# Working along a strand of RbsB with a minibinder

The surface this binder covers is an exposed β-strand with a helix on either side. It belongs to RbsB, the periplasmic ribose-binding protein of a ribose ABC transport system in *Klebsiella pneumoniae*.

Target sequence: MVFVGSDERESGTLQMEALAKLANYKGNVAIMIGNLTDAGALQRTKDVEQVVAKYPAMKVVQKQPANYSRSEGMDLMQNWTGNGEAIDIVAANNDEMAIGAAMALEKSQKKLLIGGSTPPRTG

Starting binder, 63 residues: SPDEEVTIYNIRGRRVEVIKTKYGLRVVILLTDDGSLLIIADGYTVDEVLDIAEEAIKTVQAQ

A model of the two together, with the target as the first chain:
Amino acid sequence: MVFVGSDERESGTLQMEALAKLANYKGNVAIMIGNLTDAGALQRTKDVEQVVAKYPAMKVVQKQPANYSRSEGMDLMQNWTGNGEAIDIVAANNDEMAIGAAMALEKSQKKLLIGGSTPPRTG
Amino acid sequence: SPDEEVTIYNIRGRRVEVIKTKYGLRVVILLTDDGSLLIIADGYTVDEVLDIAEEAIKTVQAQ
Repeated sequence: MVFVGSDERESGTLQMEALAKLANYKGNVAIMIGNLTDAGALQRTKDVEQVVAKYPAMKVVQKQPANYSRSEGMDLMQNWTGNGEAIDIVAANNDEMAIGAAMALEKSQKKLLIGGSTPPRTG
Repeated sequence: SPDEEVTIYNIRGRRVEVIKTKYGLRVVILLTDDGSLLIIADGYTVDEVLDIAEEAIKTVQAQ
């Protein structure tokens, strides 16, 4: 029997494993939460945290909502960089927040990895 | 954005879209019929992101 894992849980895990591999399993991770009342956003956030916990040279240094919003993702990223946060990876629960984070960093001052995801089609 | 060019790759039978943007490479990896992964990677080469896309696809296909 072929199994299918949890769609929402699987997408967060696959996202962070890809980001971690690109980062050579090192660096500071910041998480942009889609919405604090959305079970899918909370599950993807937990998936990201669980992947990061597997790698001793990686840690989550920030975890805050940006409400699935490009403009809020941009504002949040600007706040993190303005505070001098050393962030190497941004794991966003959706594409809009990931794009917002990227826009806040127009020109790279150093390498940055930003992940987003499109949830599976579900009822 | 309307000014961004998309290059489409077929990796292990899966569509991978790479878009060169002013924020870095935007990569969309179609992992299943309905689910995709987005990566934005600034300071990375196309070859580096395609290697990651292939590994993600291999992981899903091995299920």

The binder's fourth strand pairs with the target's, placing the backbones of binder S36, L38, I40 and D42 opposite target T118, G116, I114 and L112. On one side, the binder's helix meets target A18, K21 and L22. On the other lies the target helix bearing D95, A98, A102 and E106.

All structures and binding outcomes here come from computational prediction, and none was measured. Each round mutates the best design so far, called the parent.

## Round 1: I52V

It would seem that I52V leaves predicted affinity for the target much higher. From the binder's helix, valine packs against target A18, K21 and L22, just as isoleucine does, while binder T59 gains a contact with target L14. Valine is shorter by one carbon, which may let the helices settle together more comfortably. This variant becomes the parent.

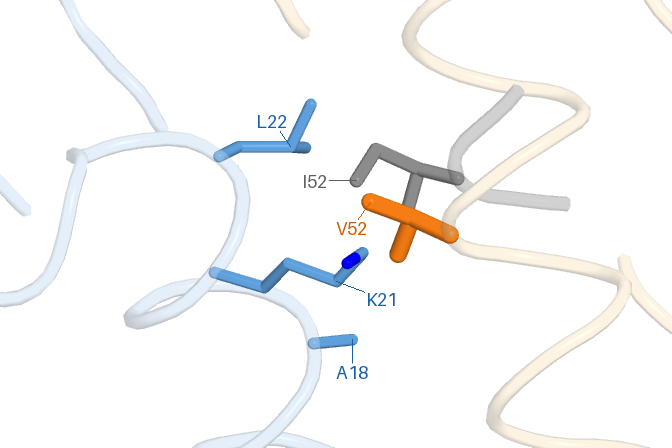
I52V beside target A18, K21 and L22, with the old side chain gray, the new one orange and target residues blue. Dashes in these pictures mark polar contacts in a single prediction; the text counts only contacts that most of the models share.

## Round 2: D34G

Given D34G, the variant is expected to fall far short of the parent in binding. This binder loop position only grazes target P120, before and after. The losses lie elsewhere: binder I39 leaves target L22, T59 leaves target L14, and the salt bridge from binder K22 to target E106 disappears. Glycine's flexibility may unsettle the loop leading into the pairing strand.

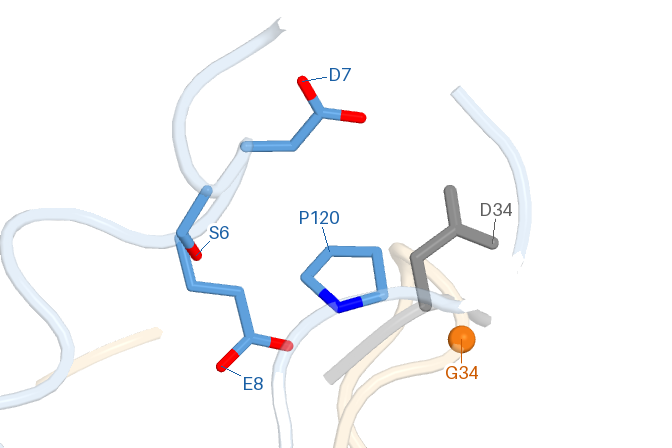
D34G with target S6, D7, E8 and P120.

## Round 3: G43Y

Against the target, the G43Y variant is predicted to perform worse than the parent. The glycine, just past the binder's pairing strand, hardly reaches target K111, whereas tyrosine lies against both K110 and K111. Added contact is evidently not enough. Glycine allows backbone angles that other residues resist, and this loop may need them.

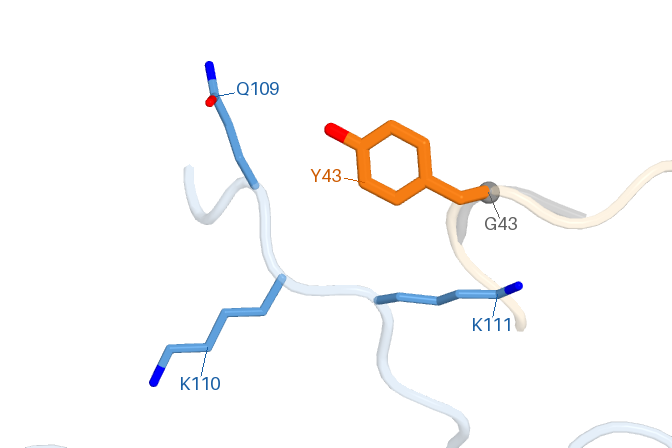
G43Y with target Q109, K110 and K111.

## Round 4: K22H/D33I/D34L

The modelled grip of the K22H/D33I/D34L variant loosens. Binder H22 trades lysine's salt bridge to target E106 for a hydrogen bond and packing. In the loop before the pairing strand, I33 skims target P120 and R121, and L34 rests on target D7. Either the lost charge pair or the hydrophobic residues in a polar setting could be responsible.

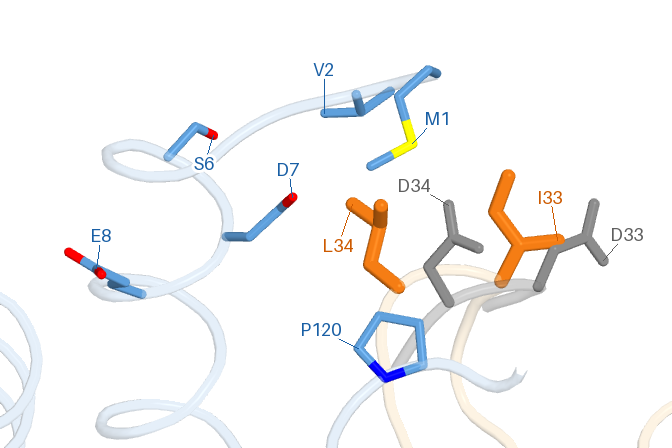
D33I and D34L with target M1, V2, S6, D7, E8 and P120.

## Round 5: G43W

G43W appears to leave predicted affinity lower. Tryptophan packs on target K111, which glycine merely brushes, and binder I40 reaches target I114, but the bridge from binder K22 to target E106 goes. Both aromatics tried here add contact yet fare worse, suggesting that a small or flexible residue suits this loop.

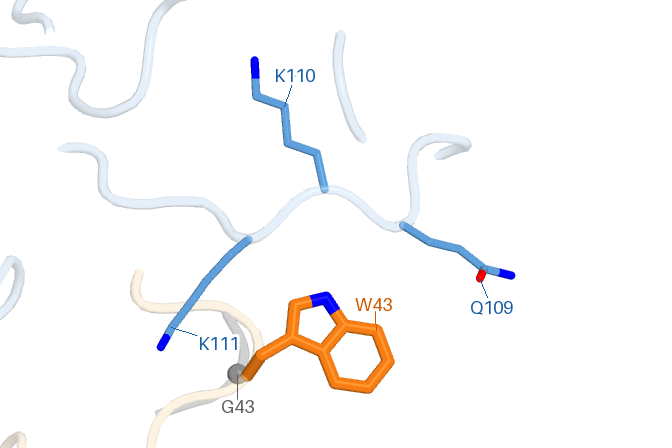
G43W with target Q109, K110 and K111.

## Round 6: I40L

With I40L, the variant is expected to bind far less well than the parent. This position in the binder's pairing strand keeps its backbone hydrogen bond to target I114, but its side chain moves from target A102 to A98 and I114. Isoleucine branches next to the backbone and favors strands, so shape probably matters here even when size and hydrophobicity are unchanged.

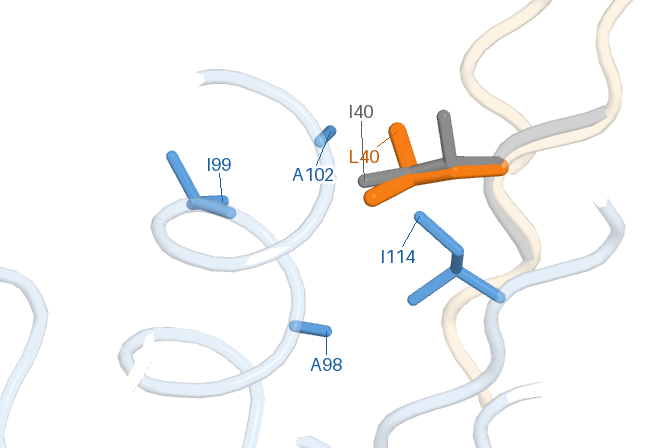
I40L with target A98, I99, A102 and I114.

## Round 7: L37A

In the prediction, the L37A variant performs far worse than the parent. Leucine extends from the binder's pairing strand onto target Q15, while alanine scarcely reaches Q15, G116 or S117. The binder shifts, and its I39 and T59 lose target L22 and L14, respectively. The leucine's bulk likely helps seat the binder against this helix.

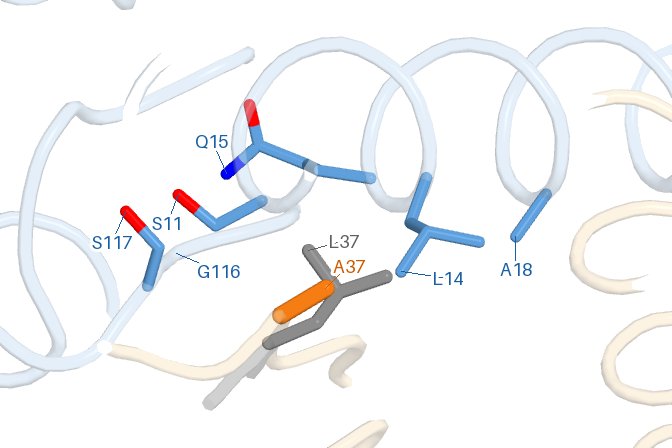
L37A with target S11, L14, Q15, A18, G116 and S117.

## Round 8: Q63H

The predicted grip of the Q63H variant weakens. The binder's last residue has no lasting target contact as glutamine and only grazes target E10 as histidine. These contacts do not explain the decline.

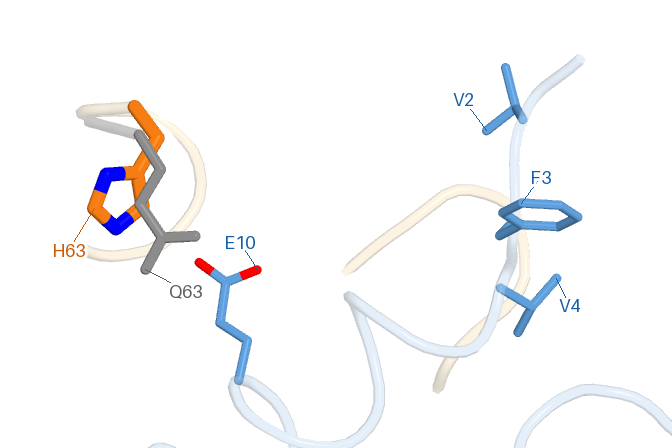
Q63H with target V2, F3, V4 and E10.

## Round 9: L31N/I40L/A41L

It would seem that L31N/I40L/A41L leaves computed affinity much lower. No reliable bound arrangement emerges, so the new contacts cannot be read. In the parent, binder L31 covers target L14, I40 meets target A102, and A41 sits lightly by target L112 and L113. I40L is already costly alone, and a polar residue at 31 or crowding at 41 might add to that.

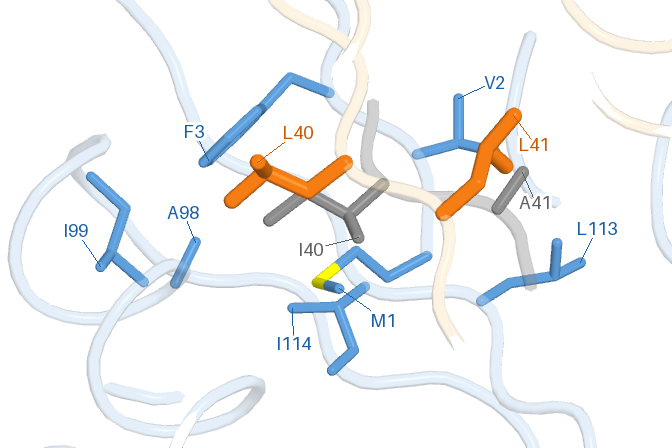
I40L and A41L with target M1, V2, F3, A98, I99, L113 and I114.

## Round 10: D42Y

Given D42Y, the variant is expected to surpass the parent in binding. At the end of the binder's pairing strand, aspartate offers only a backbone hydrogen bond to target L112. Tyrosine keeps it and packs against target L105, Q109 and L112, plausibly covering nonpolar surface that a short, charged side chain cannot. Binder I39 also gains target L19, although K22 loses its bridge to target E106. The new parent carries D42Y/I52V.

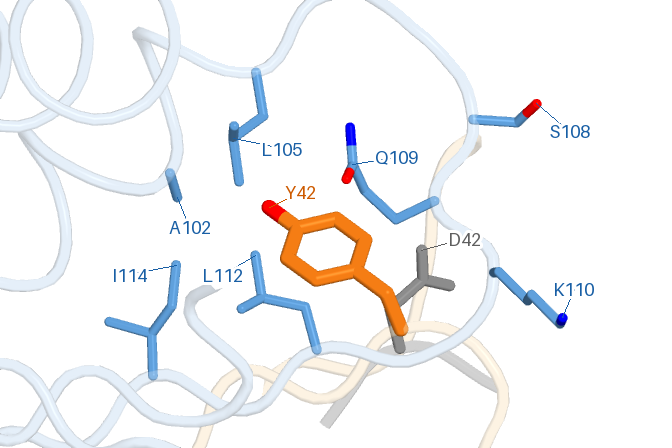
D42Y with target A102, L105, S108, Q109, K110, L112 and I114.

## Round 11: V28R

Against the target, the V28R variant is predicted to do far worse than the parent. Valine, on the binder's third strand, makes no consistent target contact. Arginine forms a salt bridge with target D95, while binder Y42 loses target L105. The bridge does not pay off in this parent, and the contacts leave the size of the drop unexplained.

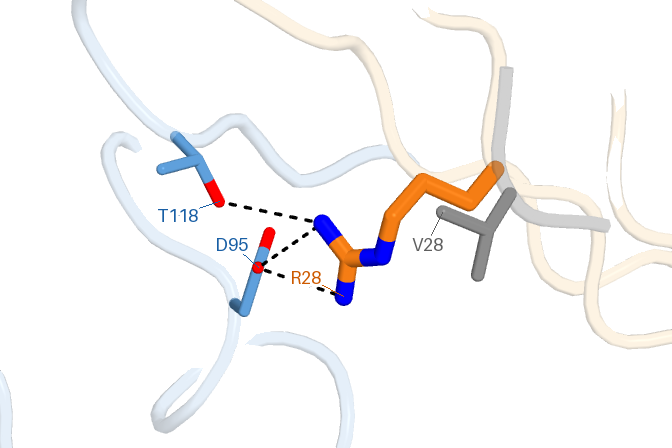
V28R with target D95 and T118.

## Round 12: L38A/I39V/Q63N

The modelled hold of the L38A/I39V/Q63N variant loosens greatly. Binder A38 keeps the backbone bond to target G116 but gives up leucine's packing on D95 and G116. V39 adds target L22 and L113 to its contact with L19, and N63 reaches target L14.

The binder also shifts: its Y42 no longer packs on target L105 or L112, and its E4 approaches the like-charged target E106. The space left at 38 is a plausible cause, though that mutation is not tested alone.

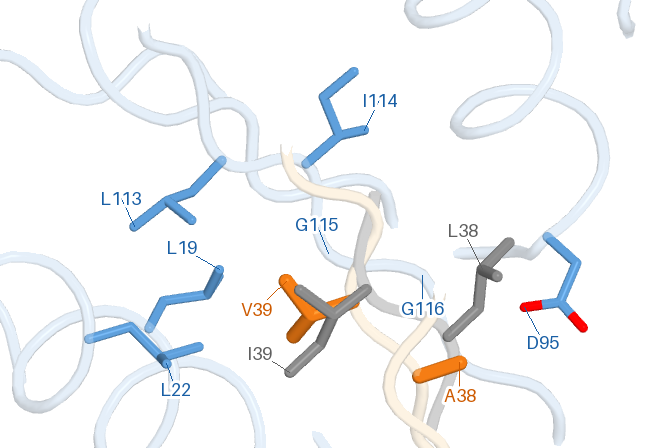
L38A and I39V with target L19, L22, D95, L113, I114, G115 and G116.

## Round 13: L31I/D34E/Q63E

L31I/D34E/Q63E seems to leave predicted affinity about where it was. Binder I31 preserves the packing on target L14, E34 trades target P120 for a light touch on T118, and E63 drifts from target E10. Keeping a hydrophobe at 31 and an acid at 34 appears tolerable, though opposing effects could cancel. The parent stays.

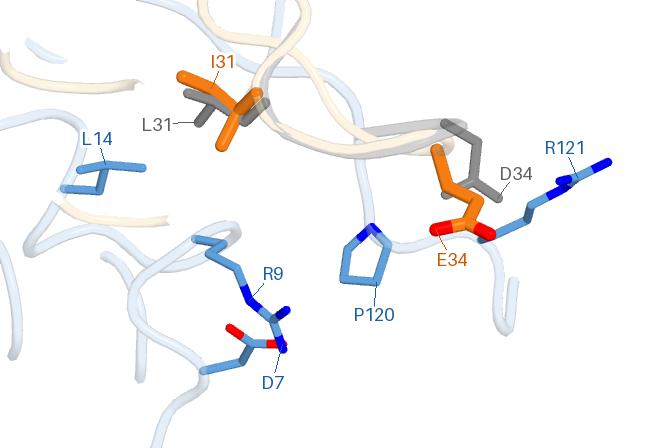
L31I and D34E with target D7, R9, L14, P120 and R121.

## Round 14: V28R/L30S/E55D

With V28R/L30S/E55D, the variant is expected to bind better than the parent. Binder R28 again bridges to target D95, while position 30, on the same strand, stays clear of the target. In the binder's helix, D55 forms a salt bridge with target K21, where glutamate only packs in the parent. Binder R26 gains a bridge to target E106, and I40 gains target A98 and I114, though Y42 leaves target L105.

Since V28R alone is strongly unfavorable, L30S, E55D or both must change the balance. Perhaps serine makes room for the nearby arginine, but the contacts do not show this. All three mutations pass into the new parent.

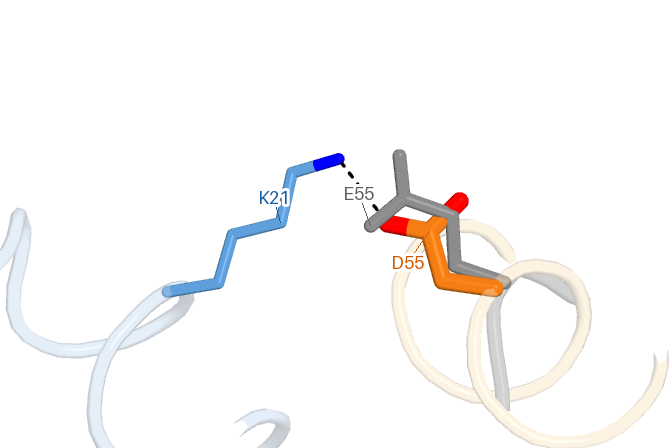
E55D with target K21.

## Round 15: Y42F

The Y42F variant is predicted to perform far worse against the target than the parent. Binder Y42 now hydrogen-bonds to target E106 and packs on E106 and L112. Phenylalanine keeps the backbone pairing but loses the bond to E106, and its ring lies against target A102, E106 and I114. The bridge from binder R28 to target D95 also disappears. Only a hydroxyl has been removed, so that group likely helps position the ring.

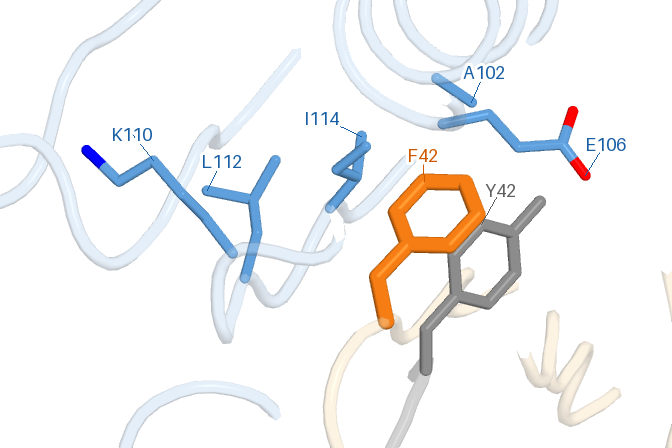
Y42F with target A102, E106, K110, L112 and I114.

## Round 16: L38Q/Y42D/D51E

The computed grip of the L38Q/Y42D/D51E variant slackens sharply. Binder Q38 still touches target D95 but loses both packing and backbone pairing with G116. D42 has no stable target contact, and E51, in the helix, gives up aspartate's salt bridge to target K21. The binder shifts as well. Undoing the favorable D42Y probably contributes, but the three effects cannot be separated.

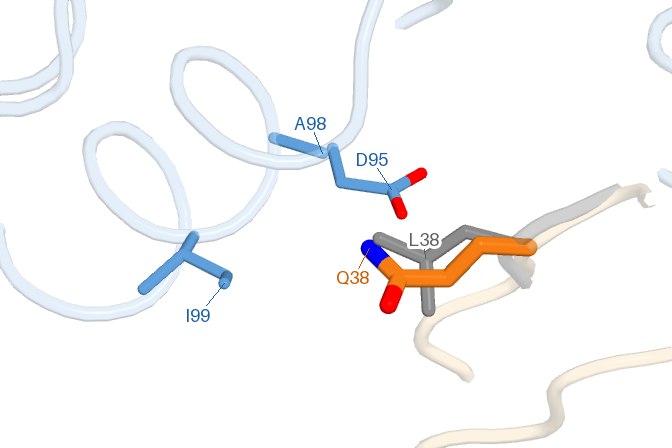
L38Q with target D95, A98 and I99, the old binder overlaid on the new pose.

## What this target wants from a binder

The best design is the round 14 variant, carrying V28R/L30S/D42Y/I52V/E55D. It is predicted to bind far better than the start, with a confidently modelled interface.

Final binder: SPDEEVTIYNIRGRRVEVIKTKYGLRVRISLTDDGSLLIIAYGYTVDEVLDVAEDAIKTVQAQ

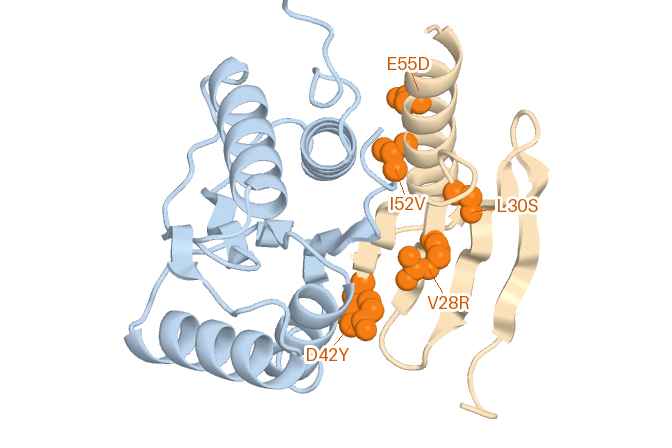
The final complex, with the target pale blue, the binder pale orange and side chains that differ from the start as orange spheres.

The predictions favor a binder strand paired through positions 36, 38, 40 and 42, with closely fitted side chains. Single mutations support leucine at 37 against target Q15, β-branched isoleucine at 40 by target A102, and tyrosine at 42, its ring on target L112 and its hydroxyl available to E106. In the binder's helix, compact valine at 52 suits target A18, K21 and L22.

Combined mutations offer weaker support for leucine at binder 38, over target G116, and a hydrophobe at 31, on target L14. Complementary charges border this core: binder D51 and D55 meet target K21, R26 meets target E106, and R28 meets target D95, though R28 is favored only alongside L30S/E55D.

The predictions argue against glycine at binder 34, aromatics in place of G43, histidine at 63, and trimming or reshaping the side chains at 37, 40 and 42. An added contact or salt bridge is no assurance of stronger predicted binding, so judge each one together with what happens across the rest of the interface.